Edits to a nanobody designed against Alteribacter thioredoxin

The target was thioredoxin from Alteribacter: MIECSNEENLIKGIEQNKAIVYFYTPMCGTCALANRFLEMTEPLVEENITIYKSNIAFFPTISRAFKVESVPCAVFIEDGKPVEKMYAFQSVTNVYEQIRLFSNRRDTS

The starting nanobody, numbered sequentially along its chain, was: QVQLVESGGGLVQAEGSLRLSCLVSGDVSGIYLMGWYRQAPGKQREFVARIYLDVVTSYADSVRGRFTISKDNSKKTLYLQMGSLQPEDTAVYYCRLVQSPKYWGQGTQVTVSS

Backbone model:
């Protein structure tokens, strides 16, 4: 996962690739678990998908625009469009399945 | 099909201002990210400004504080307000939509004389 430190760099990434933006806060137990699930699944993700790790405190405008209500939250983005949000990570298997469904969406560039 | 038409370029003296427009026509459903790029003679095309979700903007460091990107959805028009123009801002300016397939405009020339 790529740690993203500001909104401008995140938008640059969203412009270039399919993206998954994982919002978290420090000192959050469920975020730590969600992070572990993402780390375990990332080796299986297609090369054209980039996972960004974003401390939500540094993303006030983007998180508000995505209507992120709580953390952990993964926002799935294709061609700049937020197509899905995931709050309940549940398991490594569920996270993998959600990423696999996202990667199999038809797209032309 | 989507078409992009840039306008508002021209010759202006240093410290002057211009407002570029990008009119978007055709089926534009699902457009979330738009931007401006520029290319000076003999150089690669470079990022100038982008607007995401109509509210999140970013700028190249070389134009920050001098240029403002905005969008009018009712007119299907993207704008670039350029102030405090300098000779190094001389370039062809291009509008871009991010969708599949990606779209560029034809460009509009901006020339800043010293």

All structures and binding outcomes described here are computer predictions, and none was measured.

The first design combined Y52V and L53I in CDR2 with Q99N in CDR3, and it scored far below the starting nanobody. Binder Y52 had packed against target I11, I14, F66 and G80 and hydrogen-bonded to the G80 backbone, while binder L53 lay against target A65 and F66. Binder Q99 had only grazed target D79. The variant could not be placed reliably on the target. Valine has neither the reach nor the hydroxyl of tyrosine, which made Y52V a plausible cause, although the edits were not separated.

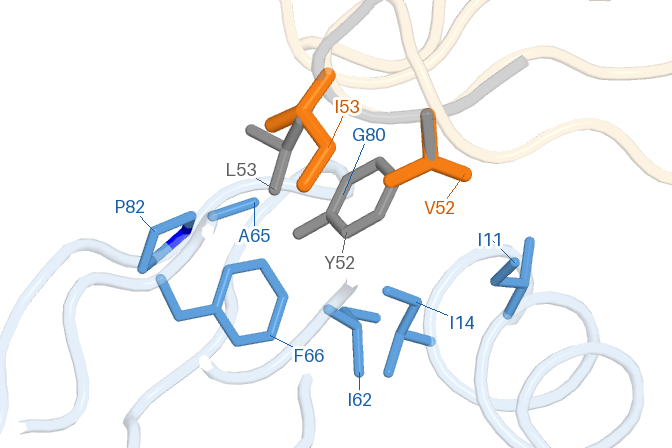
Y52V and L53I near target I11, I14, A65, F66 and G80, with old side chains in gray, new ones in orange and target residues in blue. Here and below, any dashes link polar atoms that lie close in one sampled model; the text goes by what most predictions agree on, which may be fewer bonds.

Y52F alone was predicted to be strongly deleterious. Phenylalanine kept the aromatic ring that had packed among target I11, I14 and F66, yet no dependable binding mode emerged. Because only the hydroxyl was removed, the hydrogen bond to the target G80 backbone appeared to be an important anchor.

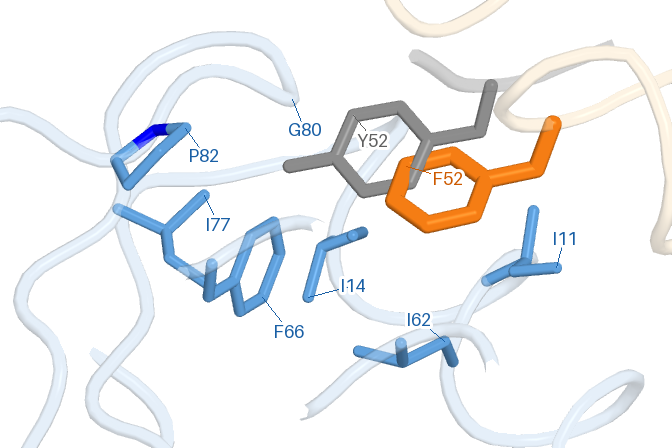
Y52F with target I11, I14, F66 and G80.

With Y32W, R50H and L53F, predicted binding was greatly reduced. Binder Y32, in CDR1, had rested on target G80, K81 and P82, and binder R50, in CDR2, had packed on target I11 and K12 and formed a salt bridge with E15. The new complex was too uncertain to interpret. Histidine, being shorter and mostly uncharged, would be a poor replacement in that salt bridge, and the larger rings at binder positions 32 and 53 may also have fitted badly.

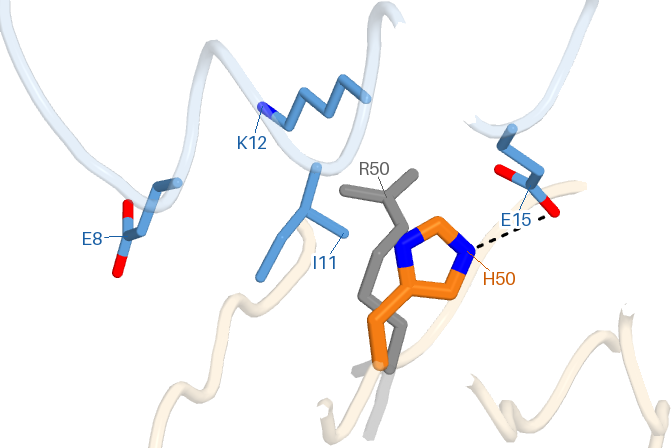
R50H with target E8, I11, K12 and E15.

A design carrying S58T in CDR2 and Q99R and K102N in CDR3 scored above the starting nanobody and became the working design. Binder T58 packed on target E8 as serine had, R99 still only brushed target D79, and N102 gave up the lysine's marginal contact with target E15. An added methyl group near E8 or a positive charge near D79 could have helped, but the contacts did not explain the gain.

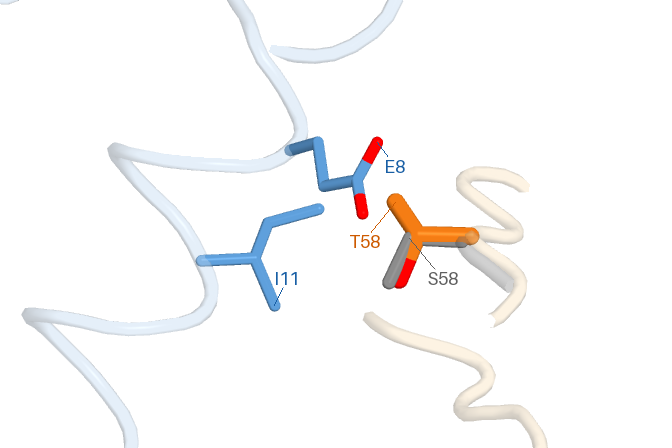
S58T with target E8 and I11.

S100L, in CDR3, scored far below the working design. Binder S100 had hydrogen-bonded to target D79, and the leucine variant found no convincing position on the target. Leucine's side chain cannot donate a hydrogen bond and would put a bulky nonpolar group beside a carboxylate, so this site probably suited a small polar residue.

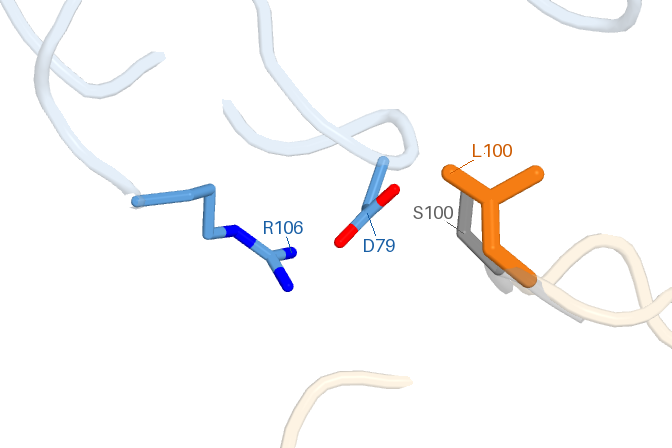
S100L with target D79 and R106.

The combination of Y32Q, V56Y and T58F was predicted to be highly deleterious. Binder V56, in CDR2, had fitted against the helical target residues I11, T61 and I62, close to where binder T58 met target E8. No reliable complex was obtained. Large rings may have crowded this surface, while glutamine removed the flat face that binder Y32 had presented to target G80, K81 and P82.

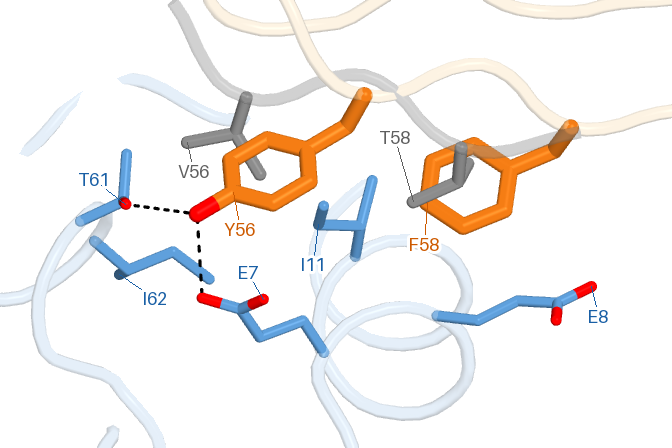
V56Y and T58F with target E7, E8, I11, T61 and I62.

Predicted binding was sharply reduced by V55H and Y59N, both in CDR2. Binder V55 had lightly touched target T61 and A65, whereas histidine grazed only T61. Binder N59 lost the tyrosine's faint contact with target E8. The unedited binder V56 also stopped packing on target I62, suggesting that edits at the rim had shifted a more central part of the loop.

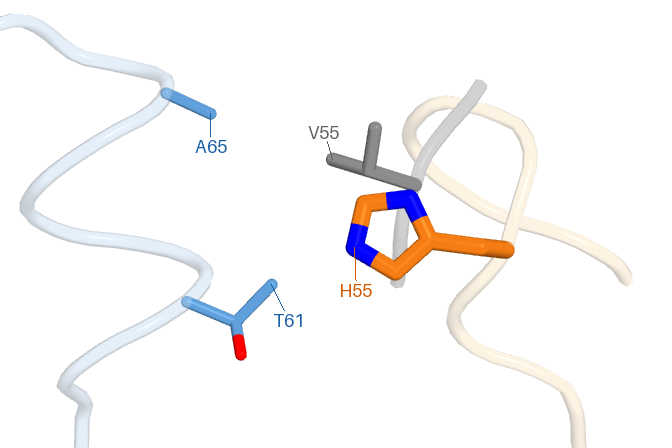
V55H with target T61 and A65.

T58V scored below the working design. Binder V58 still packed on target E8, so the contacts showed no obvious loss. Valine has nearly the shape of threonine but replaces its hydroxyl with a methyl group, and the result suggested that a polar group was preferred beside this glutamate.

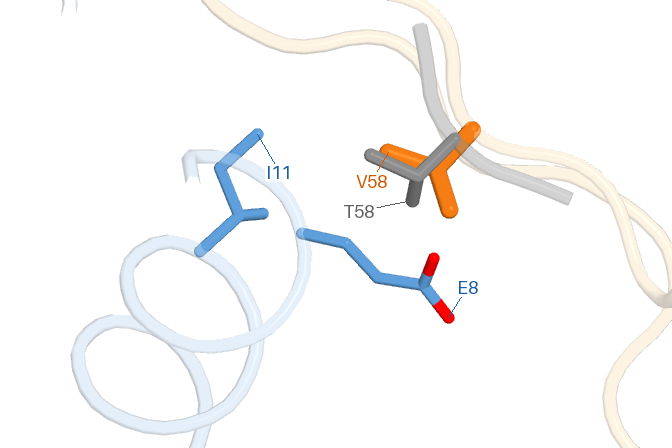
T58V with target E8 and I11.

Y52R together with S100A was predicted to be strongly deleterious. The edits removed the binder side chains that had hydrogen-bonded to target G80 and D79, and the variant had no trustworthy placement. Arginine would bring a charge into the hydrophobic patch around target I11, I14 and F66. Alanine is small but lacks a hydroxyl, so either edit could have been responsible.

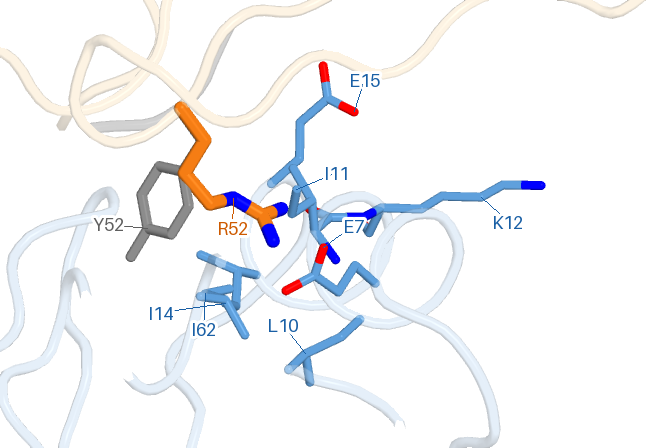
The Y52R variant laid onto the earlier design's pose, with target I11, I14, E15 and I62.

A design with S29R in CDR1 and V98P and N102K in CDR3 scored far below the working design. Binder S29 and N102 had made no persistent target contact, while V98 had packed on target E15. The new binding geometry was unresolved. Proline restricts the backbone and might have distorted CDR3, but its effect was not isolated.

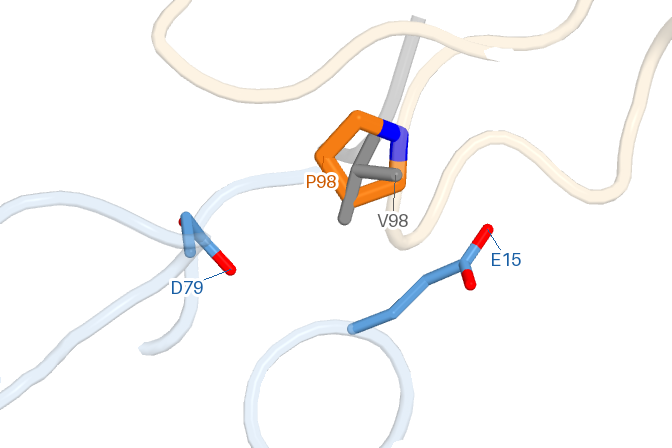
V98P with target E15 and D79.

After R50I and R96P, predicted binding was greatly reduced. Binder R50 and R96, the latter at the base of CDR3, had both formed salt bridges with target E15. Neither replacement could offer that carboxylate a charge or a side-chain hydrogen bond, which may explain why no credible complex formed. Proline could also have disturbed the strand leading into the loop.

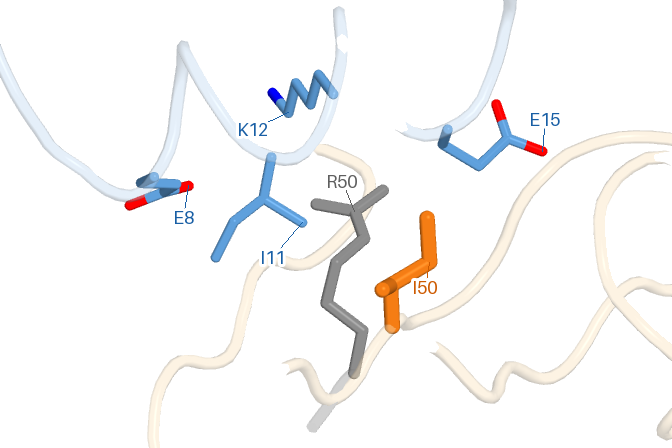
R50I with target E8, I11, K12 and E15.

Y32F, R50K and V98Y were jointly predicted to be very deleterious. The variant could not be positioned with confidence, although it kept a ring at the binder position facing target G80 to P82 and a positive charge at the one facing target E15. Lysine may not have reproduced the reach and geometry of arginine, or tyrosine may have been too large for the place binder V98 had occupied against target E15.

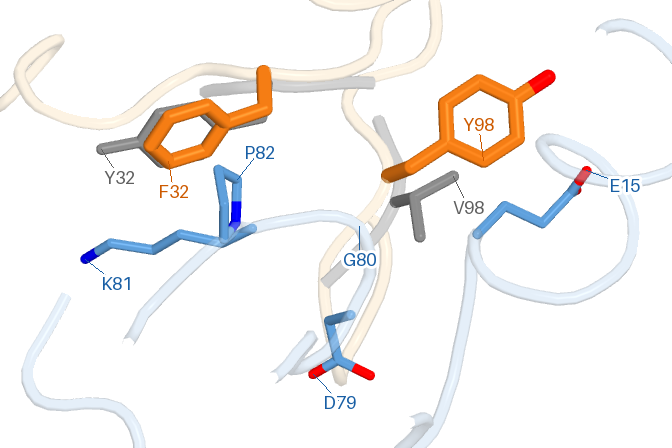
Y32F and V98Y with target E15, D79, G80, K81 and P82.

The design with G30D and L33F in CDR1 and T58S in CDR2 scored far below the working design. Several contacts were nevertheless added. Binder D30 formed a salt bridge with target K81, F33 reached target I14 as well as the I11 and E15 touched by leucine, and S58 hydrogen-bonded to target E8. However, binder Y32 lost its packing on target G80 and P82. The CDR1 edits may have displaced that ring, at a cost that the new contacts did not repay.

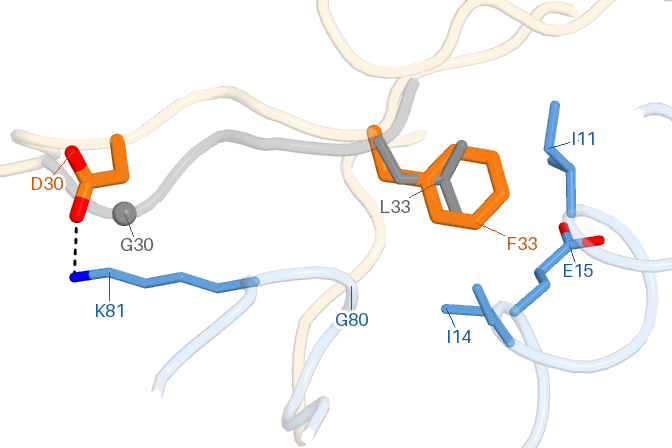
L33F and G30D with target I11, I14, E15, G80 and K81.

Y59F with R96Y improved predicted binding, and both edits entered the working design. Binder F59 only skimmed target E8, as tyrosine had. Binder Y96 still packed on target E15 but exchanged the arginine's salt bridge for a hydrogen bond, and binder V98 gained packing on target D79. With binder R50 still supplying a positive charge, a rigid hydrogen-bond donor may have suited E15 better than another flexible cation.

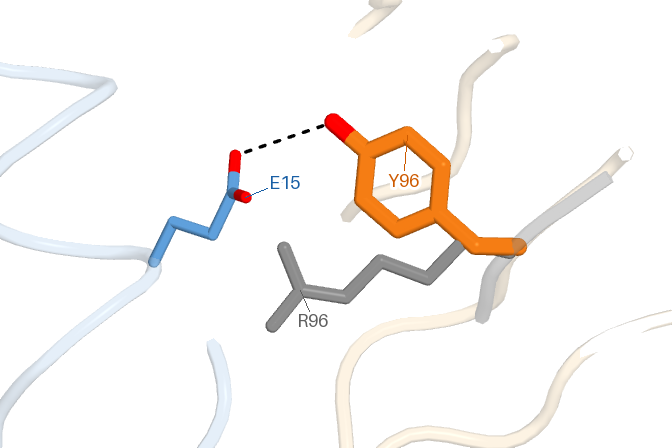
R96Y with target E15.

V56S, T58I and S100R together were predicted to be strongly deleterious. No well-defined complex resulted. Serine offered less nonpolar surface to target I11, T61 and I62, and isoleucine removed the hydroxyl beside target E8. Arginine could in principle pair with target D79, but it may have been too long for the site that binder S100 had filled.

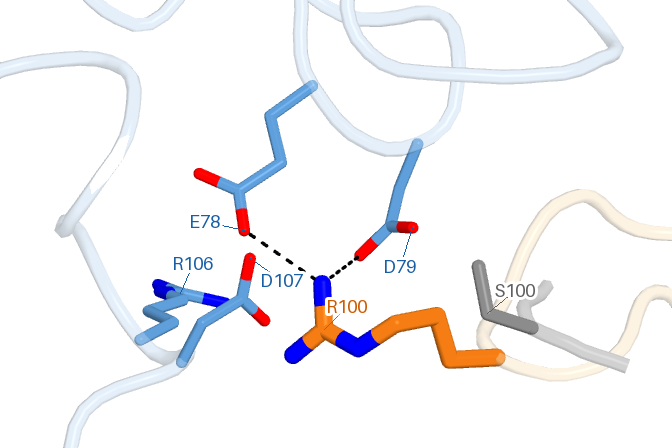
S100R with target E78, D79, R106 and D107.

Predicted binding was much reduced with L33P, T58S and F59Y. Binder L33 had packed on target I11 and E15, and the variant's placement was too uncertain to assign contacts. Proline would shorten that side chain and constrain the end of CDR1. It seemed the likeliest cause, since binder S58 and Y59 had both been present in the starting complex.

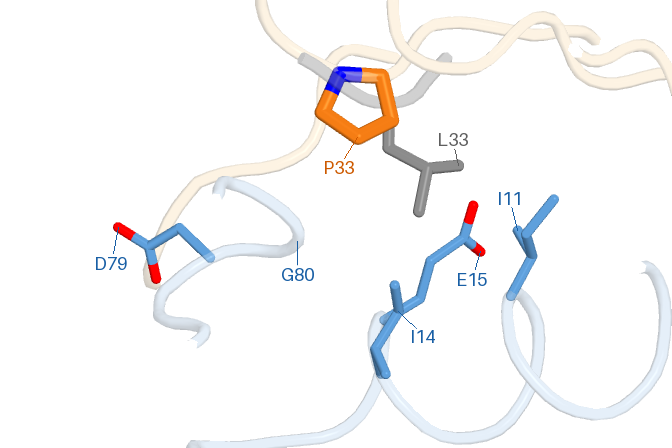
L33P with target I11, I14, E15, D79 and G80.

F59Y on its own was predicted to be neutral, and the working design kept F59. Either ring made only glancing contact with target E8, so the hydroxyl appeared to matter little here. This reversal also pointed to R96Y as the source of the earlier gain from Y59F with R96Y.

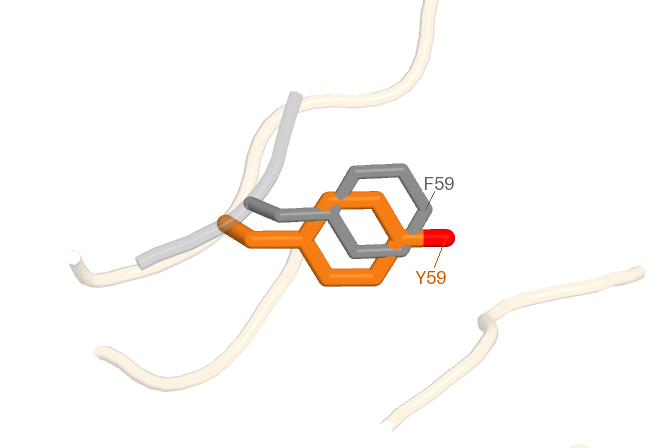
F59Y, with no target residue close enough to be drawn.

S29K, in CDR1, was predicted to be beneficial and was carried forward. Serine had made no lasting contact, whereas binder K29 reached target S109 at the end of the chain. In CDR3, binder R99 now packed on target D79, and binder S100 added a backbone hydrogen bond to the same residue. The longer side chain may have helped the nanobody settle against these loops, although chain ends are often mobile and the S109 contact warranted caution.

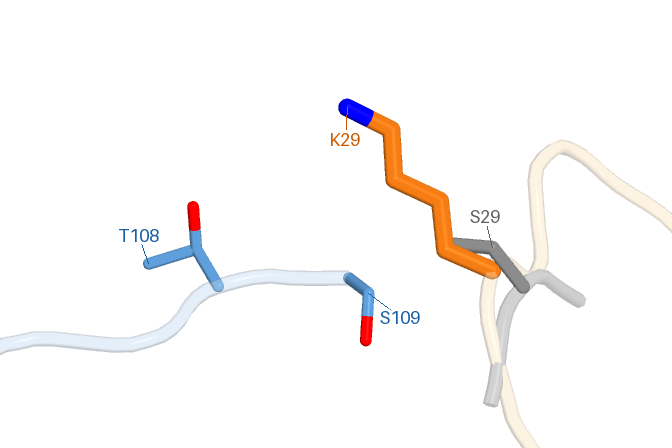
S29K with target T108 and S109.

This design was the best overall. It carried S29K, S58T, Y59F, R96Y, Q99R and K102N, scored far above the starting nanobody and had a confidently predicted interface.

Its sequence was: QVQLVESGGGLVQAEGSLRLSCLVSGDVKGIYLMGWYRQAPGKQREFVARIYLDVVTTFADSVRGRFTISKDNSKKTLYLQMGSLQPEDTAVYYCYLVRSPNYWGQGTQVTVSS

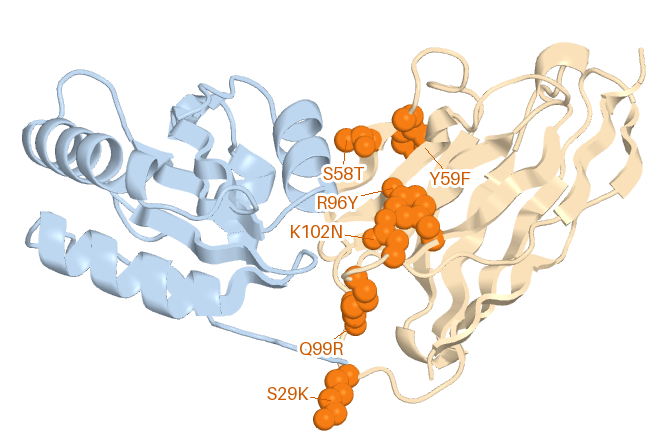
The final complex, with the target in pale blue, the binder in pale orange and side chains that differ from the start as orange spheres.

The predictions favored a binder that covered the target's hydrophobic helical surface and gave polar partners to the acidic residues around it. The clearest preference was for tyrosine at binder position 52, with its ring against target I11, I14 and F66 and a hydrogen bond to the G80 backbone. Aliphatic binder residues L33, L53, V55 and V56 extended that packing over target I11, I14, T61, I62, A65 and F66, while binder Y32 lay on target G80 and K81. These neighbors were changed only in combination, so their individual requirements were less certain.

Among the acidic target residues, E15 was best served by a salt bridge from binder R50 and a hydrogen bond from Y96. Target D79 favored a small hydroxyl-bearing residue at binder position 100, supported by packing from V98 and R99. Target E8 favored threonine over valine at binder position 58 and also paired with the binder's framework R64. At the periphery, lysine was preferred to serine at binder position 29, and position 59 accepted either phenylalanine or tyrosine.

The predictions argued most directly against losing the hydroxyl at binder positions 52, 58 or 100. Designs that put proline at binder positions 33, 96 or 98, replaced R50, or enlarged the aliphatic contact residues into rings also fared poorly, though always alongside other edits. New contacts were not enough to improve predicted binding when established packing was lost with them.